The target is a type II toxin-antitoxin system HigB family toxin from a Poribacteria bacterium.

Target sequence: MQITSPQKLKDFAQRHPNSKPGLERWRELMAQANFNSIVAVREVFPHADLAKKNVPTPPGQPAREMTYTVFNIGGNKARLVTIIHYERQQVIIYKVFTHAEYEAWLKRRR

Starting binder sequence: MSKKEILELILLAEETLNNILIQAYEEHQAKIGKKVSQKTIAKMDKAFDRYLAEAKKVIRNKKGAAIKKGVDKLELQQEAEVKEILNQ

In silico complex, binder last:
Amino acid sequence: MQITSPQKLKDFAQRHPNSKPGLERWRELMAQANFNSIVAVREVFPHADLAKKNVPTPPGQPAREMTYTVFNIGGNKARLVTIIHYERQQVIIYKVFTHAEYEAWLKRRR
Amino acid sequence: MSKKEILELILLAEETLNNILIQAYEEHQAKIGKKVSQKTIAKMDKAFDRYLAEAKKVIRNKKGAAIKKGVDKLELQQEAEVKEILNQ
């Protein structure tokens, strides 16, 4: 699958060195994979989860709901939030969070 | 504003700036049907980082309605720039 915004992984790993092996492994597996569904993703990443949020849009645009695929990296070392377009074989990195940052982000939009 | 309120505004602006990237990729894929080059992805990411840094400055340094006005302007500017990058 093609990974967009891979610099976000590198930047987070520099700030949080203990997350680096898990993020590099995730990138390697995802780049080589051809997943067609969340079921296929969970066979490799058993703790992958879906999160739905209403997202803010630029002024003058309608609100939209986004479905994120969330990966648990190295247990609680990082939460990697992505958007996966299976038909395009594309993975968009939204943001890498610490566990605490992810919990705050998730609660903010509920 | 409290530190908590500042952080919440930054996270909201970041979410909107990310959604601008996502929508630009989706529209490009729907129009062109081809993968985006790594060079183009790097340009998109660099623009995102720049606009996020500017949004943080607005949120930290402005007050009241000037925050929303400044952030809204940056979001529209990013949208125009990323669409231009994809059309090169």

All structures and binding effects here are computed, not measured, and only experiments could confirm them.

What does Y25A do to the starting binder, whose Tyr25 in helix 1 only grazes the target's Gln90?

Predicted binding stays about the same, and the starting design remains the current lead. Ala25 has no lasting target contact. Elsewhere, binder Ile41 gains contact with target Ser5, while binder Glu26 stops packing against target His85. The tyrosine ring appears to contribute little.

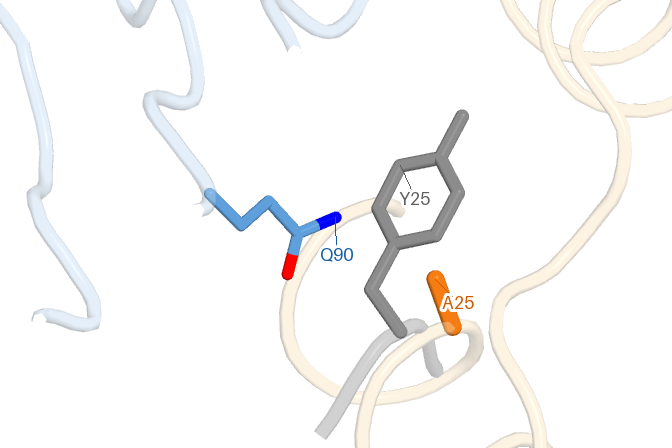
Y25A beside target Gln90, with the old side chain in gray, the new one in orange and the target in blue. Only one of the repeated predictions is pictured each time, with dashes for its possible hydrogen bonds; the description keeps to bonds found in a majority of the models.

Binder Glu14, in helix 1, lies against target Lys95 and forms a salt bridge with it. How does E14Q fare?

It is predicted to weaken binding greatly and is dropped. The mutant cannot be placed reliably on the target. Glutamine is close to glutamate in size but uncharged, so the negative charge facing Lys95 is probably what matters.

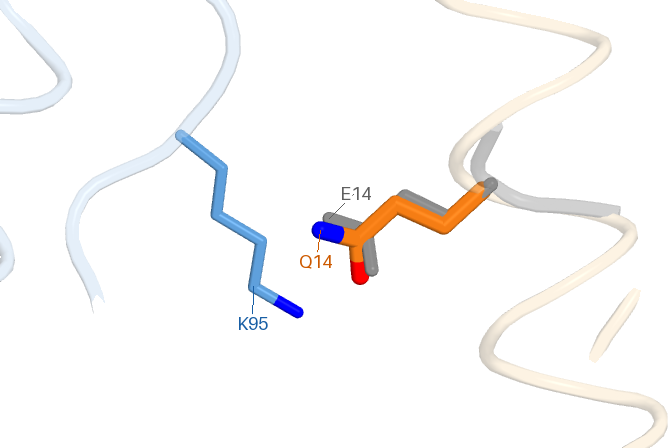
E14Q, overlaid on the current lead's pose, with target Lys95.

What about I22M+L76F? Binder Ile22 in helix 1 rests on target strand residues Ile83 and Ile92, and binder Leu76 in helix 3 touches target loop residue Pro59.

The pair is computed to be unfavorable and is not kept. Its bound arrangement is uncertain. Flexible methionine may fit the hydrophobic strand surface less well than branched isoleucine, or phenylalanine may crowd the loop, but the effects cannot be separated.

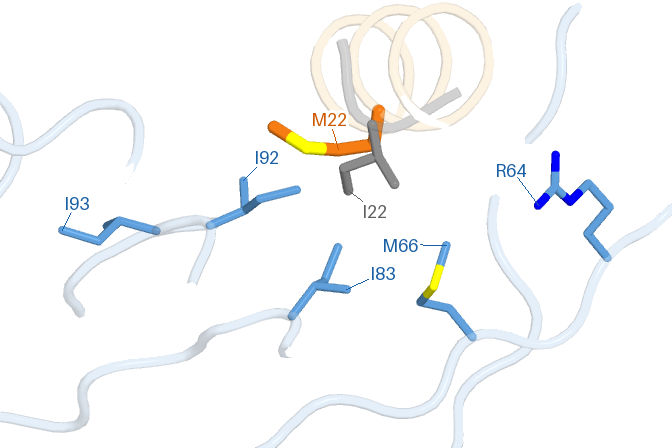
I22M among target Arg64, Met66, Ile83, Ile92 and Ile93.

How does T16L+I22H compare? It replaces the same isoleucine together with binder Thr16, which lies along target loop residues Pro56, Thr57 and Pro58.

This mutant is predicted to bind worse, so the current lead stays. No dependable pose emerges. A polar histidine plausibly suits the target's isoleucines poorly, although the larger leucine beside the loop could also be responsible.

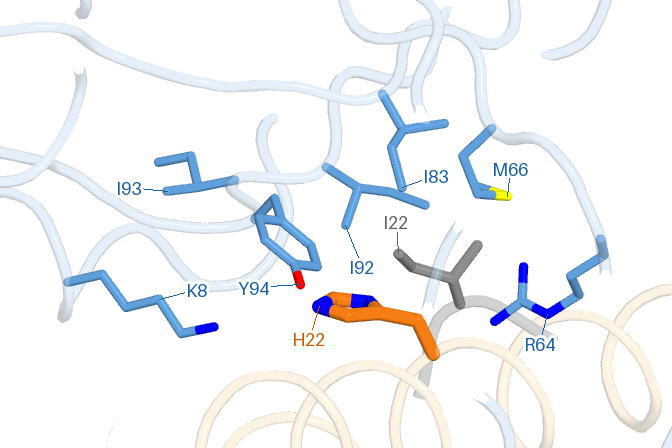
I22H with nearby target residues, including Ile83, Ile92 and Tyr94.

Does E8K matter, reversing the charge of a helix 1 residue that just brushes target Arg108?

Computed binding is essentially unchanged, and Glu8 is retained. Lys8 makes equally slight contact with the arginine, which suggests that charge counts for little at this edge of the interface.

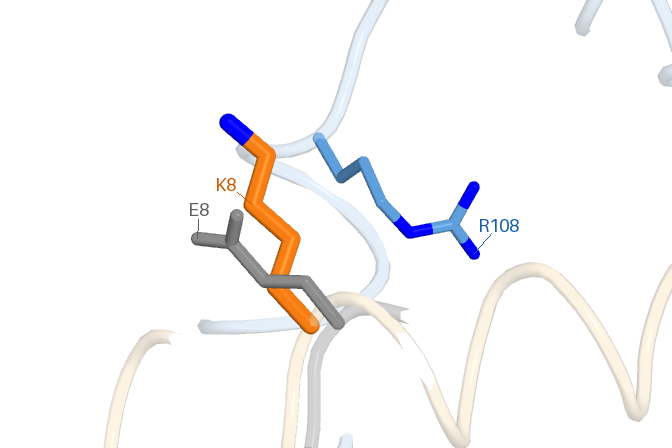
E8K next to target Arg108.

Binder Glu15 sits against target Pro56 and Tyr94 and forms a salt bridge with target Arg108. What follows from E15W?

By the model, the mutant is far less likely to bind, and it is set aside. It has no well-defined position on the target. Tryptophan removes the negative charge and adds a bulky ring, and either change could disrupt this site.

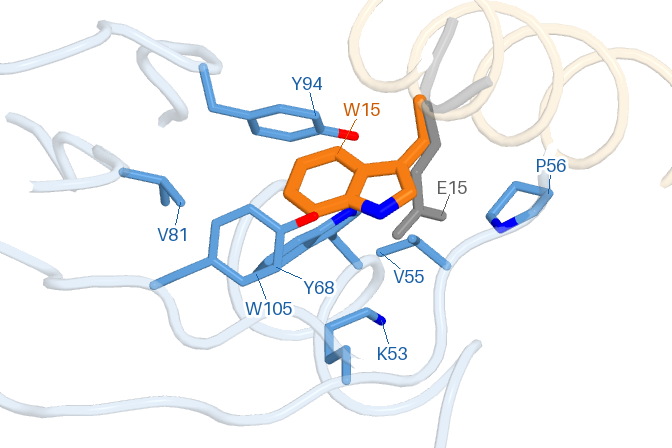
E15W, overlaid on the current lead's pose, among target residues including Lys53, Pro56, Tyr94 and Trp105.

What happens with L12W, a helical turn away, where the binder's leucine contacts target Pro56 and Arg108?

The mutation is computed to be neutral and is not carried forward. Trp12 packs against the same target residues. These loops seem to leave room for a larger side chain without rewarding it.

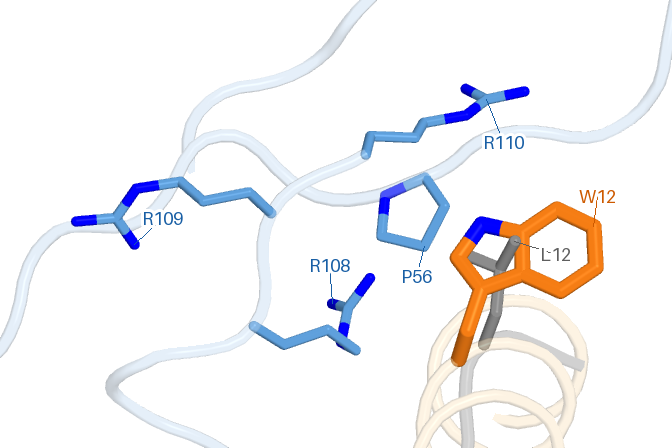
L12W near target Pro56, Arg108, Arg109 and Arg110.

Binder Ile20 in helix 1 touches target Pro58, and binder Ile41 in helix 2 touches target Thr4. What is the effect of I20T+I41V?

Together they are predicted to strengthen binding greatly, and this mutant becomes the current lead. Both smaller side chains keep their partners. Hydrogen bonds appear elsewhere, from binder Asn19 to target Tyr68 and from binder Lys35 to target Gln2. Less bulk may let the binder settle more closely, though neither mutation can be credited alone.

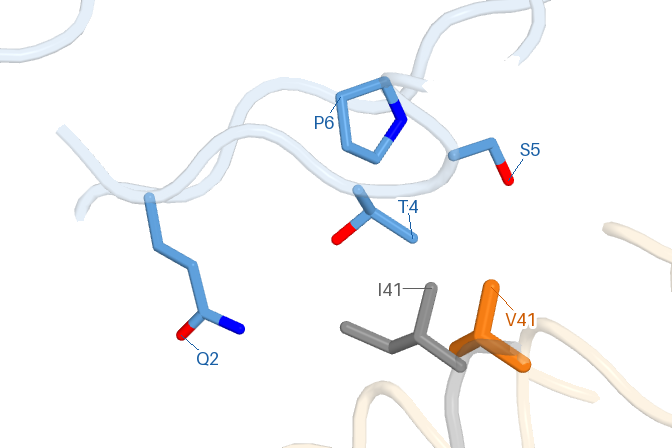
I41V beside target Gln2, Thr4, Ser5 and Pro6.

How does this lead respond to E5D+I22R? Binder Glu5 has no persistent target contact, while binder Ile22 now nestles against target Ile83, Ile92 and Tyr94.

The mutant is predicted to bind much worse and is discarded. Its placement is unresolved. Putting a long, charged arginine on a hydrophobic patch is the likelier cause, although E5D is not tested separately.

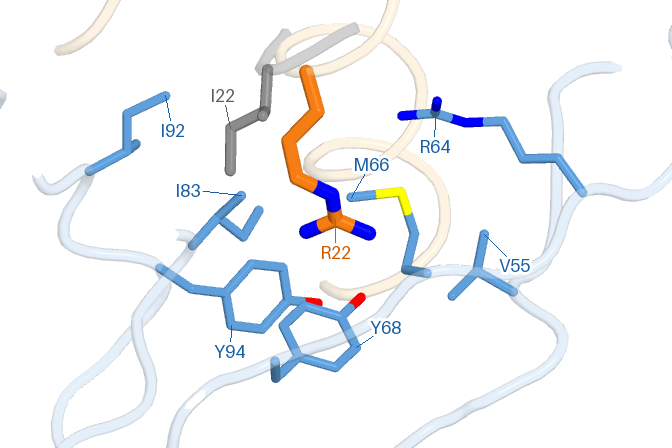
I22R, overlaid on the current lead's pose, with target residues including Ile83, Ile92 and Tyr94.

What does E15F+K35T do? In the current lead, Glu15 forms a salt bridge with target Lys53 and touches target Pro56. Lys35, in a binder loop, lies against target Gln2 and Arg88, hydrogen bonding to Gln2 and to the Arg88 backbone.

The combination is computed to be strongly unfavorable and is rejected, with no trustworthy pose to inspect. As with E15W, an aromatic ring displaces the acid at position 15, which may be explanation enough. The shorter threonine could also contribute.

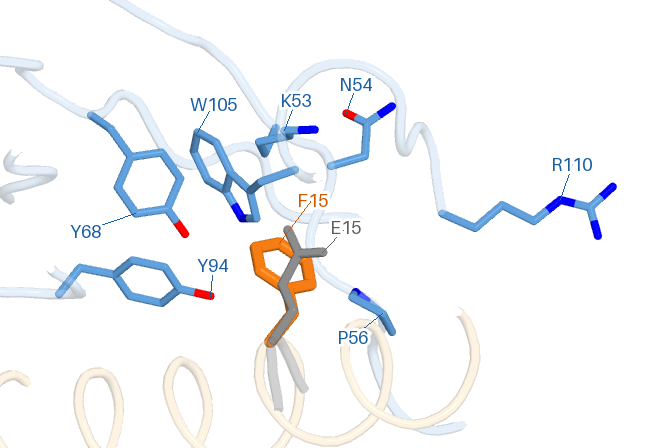
E15F among target residues including Lys53, Pro56, Tyr94 and Arg110.

And K35L alone, replacing the lysine that packs against and hydrogen bonds to target Gln2 and Arg88?

This mutant is predicted to bind better and takes over as the current lead. Leu35 gives up the hydrogen bonds but packs against target Gln2, Arg88 and now Gln90. Leucine may cover the nonpolar stretches of these side chains without the cost of partly burying a charge.

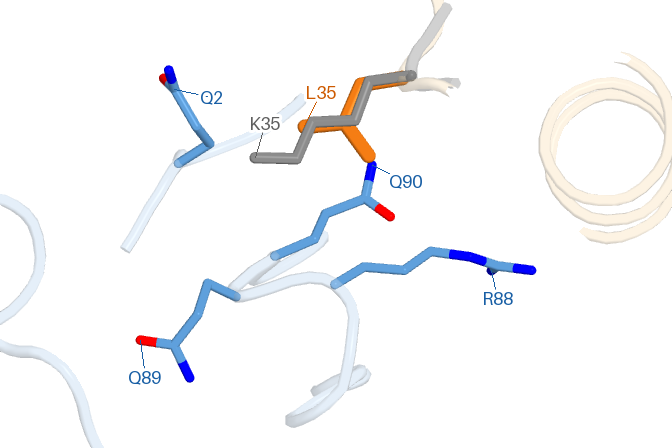
K35L with target Gln2, Arg88, Gln89 and Gln90.

Binder Tyr25 now rests against target Thr4 and Ile92. What comes of Y25L?

The mutation is computed to be favorable and joins the current lead. Leu25 only skims those same residues, so the contacts do not explain the gain. Leucine's preference for helices might help, but alanine shares that preference and was neutral in the starting binder.

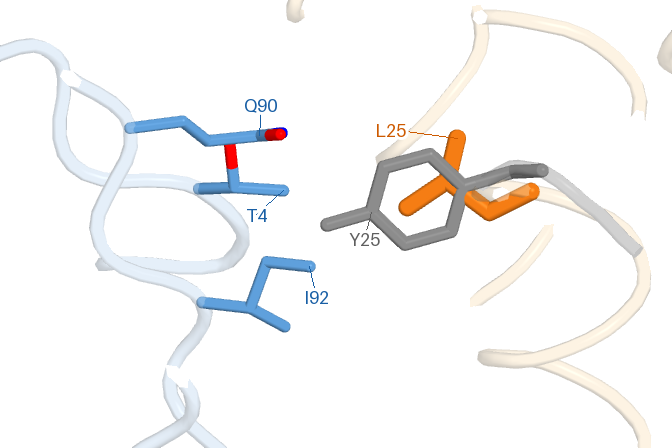
Y25L near target Thr4, Gln90 and Ile92.

How does T16W+E26Q fare? In the current lead, Thr16 makes no stable target contact, and Glu26 both packs against and hydrogen bonds to target His85.

The pair is predicted to weaken binding and is left behind. Trp16 finds no regular partner, Gln26 keeps the interactions with His85, and binder Asn19 loses its hydrogen bond to target Tyr68. Added bulk at 16 or lost charge at 26 may shift helix 1, but the cause remains open.

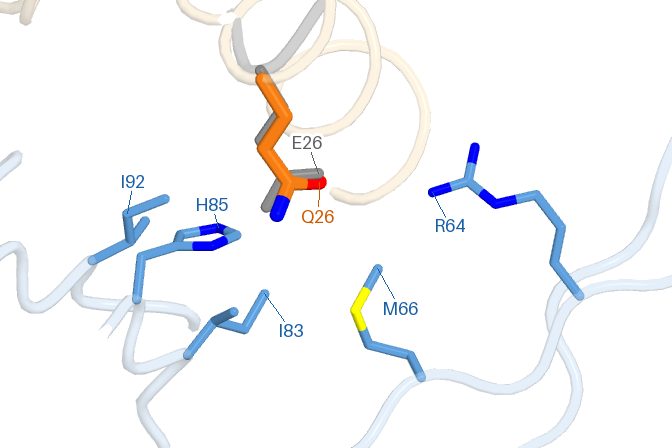
E26Q with target Arg64, Met66, Ile83, His85 and Ile92.

Binder Asn18 hydrogen bonds to target Lys8 and to the backbone of target Tyr94, and also leans on that tyrosine. What does N18V change?

The model makes this mutant much less likely to bind, so Asn18 stays. No convincing complex is found. Valine's side chain cannot form hydrogen bonds, and it probably leaves the target's polar groups without a partner.

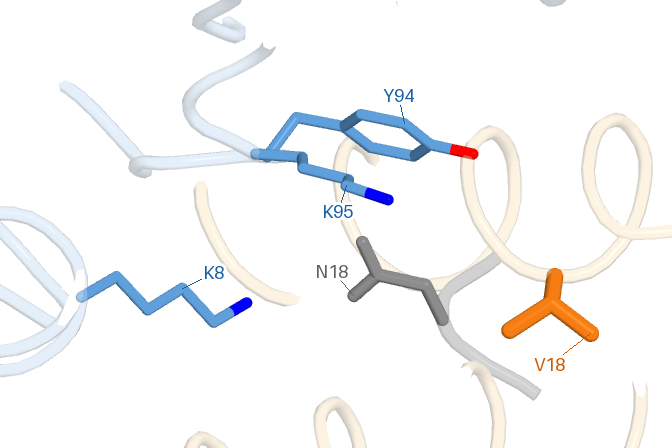
N18V, overlaid on the current lead's pose, with target Lys8, Tyr94 and Lys95.

What about L12A+N18Y, which replaces that same asparagine and shortens binder Leu12, now touching target Arg108?

It is predicted to bind worse, and neither mutation is kept. Ala12 has only glancing contact with target Pro56 and Arg108, while binder Leu11 gains contact with Arg108. Tyr18 packs against target Lys8 and Tyr94 and still hydrogen bonds to Lys8, but its backbone partner is now target Ile93. Tyrosine may be a partial substitute for asparagine, though reduced packing at 12 could also account for the loss.

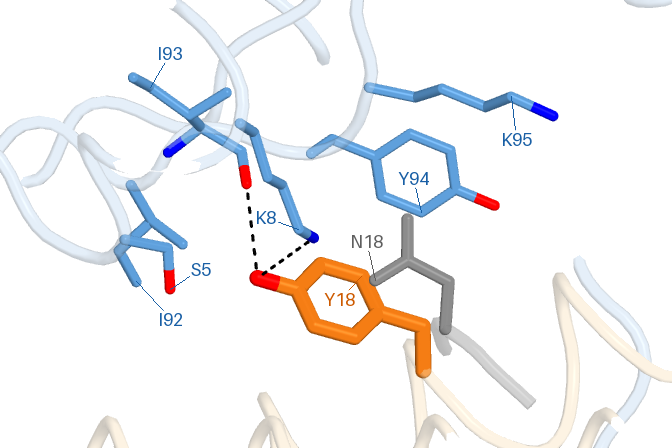
N18Y among target residues including Lys8, Ile93 and Tyr94.

Neither Gln23 in the binder's helix 1 nor Glu75 in its helix 3 holds a steady target contact in the current lead. What does Q23F+E75I do?

The pair is predicted to strengthen binding, making this mutant the current lead. Phe23 packs against target Pro58, Arg64 and Met66, and Ile75 against target Pro58 and Pro59. The salt bridge to target Arg108 passes from binder Glu15 to Glu8, and binder Asn19 trades its hydrogen bond with target Tyr68 for one with the backbone of target Pro56. Hydrophobic packing around the proline-rich loop is a likely benefit, though each mutation's share is unknown.

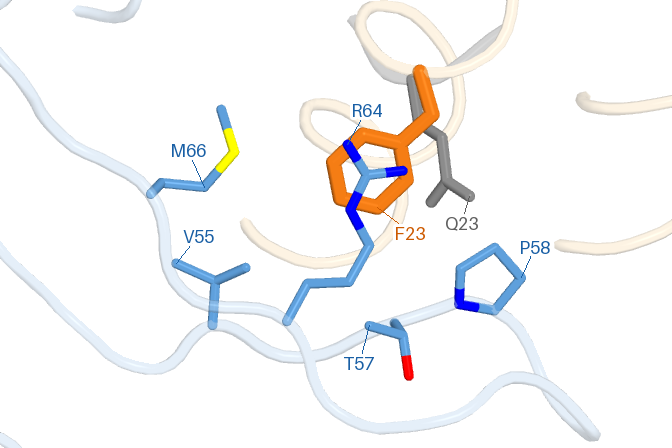
Q23F with target Val55, Thr57, Pro58, Arg64 and Met66.

Binder Ala30, in helix 1, scarcely reaches target Arg88. Does A30W make a difference?

Predicted binding hardly moves, and the current lead is retained. Despite its size, Trp30 also makes only marginal contact with Arg88, probably because the position lies at the rim of the interface.

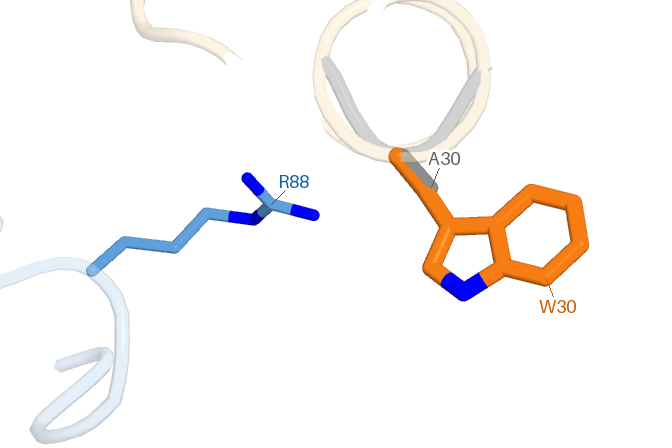
A30W beside target Arg88.

The best design in the series carries I20T+Q23F+Y25L+K35L+I41V+E75I. It is predicted to bind far better than the starting binder, and its interface is modelled with confidence.

Final binder sequence: MSKKEILELILLAEETLNNTLIFALEEHQAKIGKLVSQKTVAKMDKAFDRYLAEAKKVIRNKKGAAIKKGVDKLILQQEAEVKEILNQ

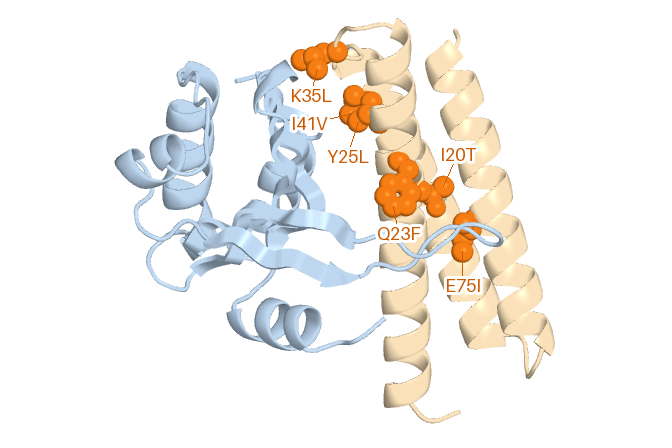
The whole final complex, with the target in pale blue, the binder in pale orange and the side chains that differ from the start as orange spheres.

Against this target, the predictions favor a binder whose helix 1 combines specific polar anchors with a hydrophobic center. They favor an acid at 14 facing target Lys95, another at 15 near the target's basic residues (Arg110 in the final complex), and asparagine at 18 to hydrogen bond with target Lys8 and the Tyr94 backbone. Isoleucine at 22 appears to suit target Ile83, Ile92 and Tyr94, although its replacements are all tested alongside other mutations.

Around this core, the model prefers well-fitted packing. Binder Phe23 and Ile75 together cover the target's proline-rich loop, the smaller Thr20 and Val41 are favored as a pair against target Pro58 and Thr4, and leucine is favored at both 25 and 35.

The predictions argue most clearly against neutralizing binder position 14, putting an aromatic ring at 15 or removing hydrogen bonding at 18, and more tentatively against flexible, polar or charged replacements at 22. Extra bulk at 12 or 30 and charge reversal at 8 bring no computed benefit.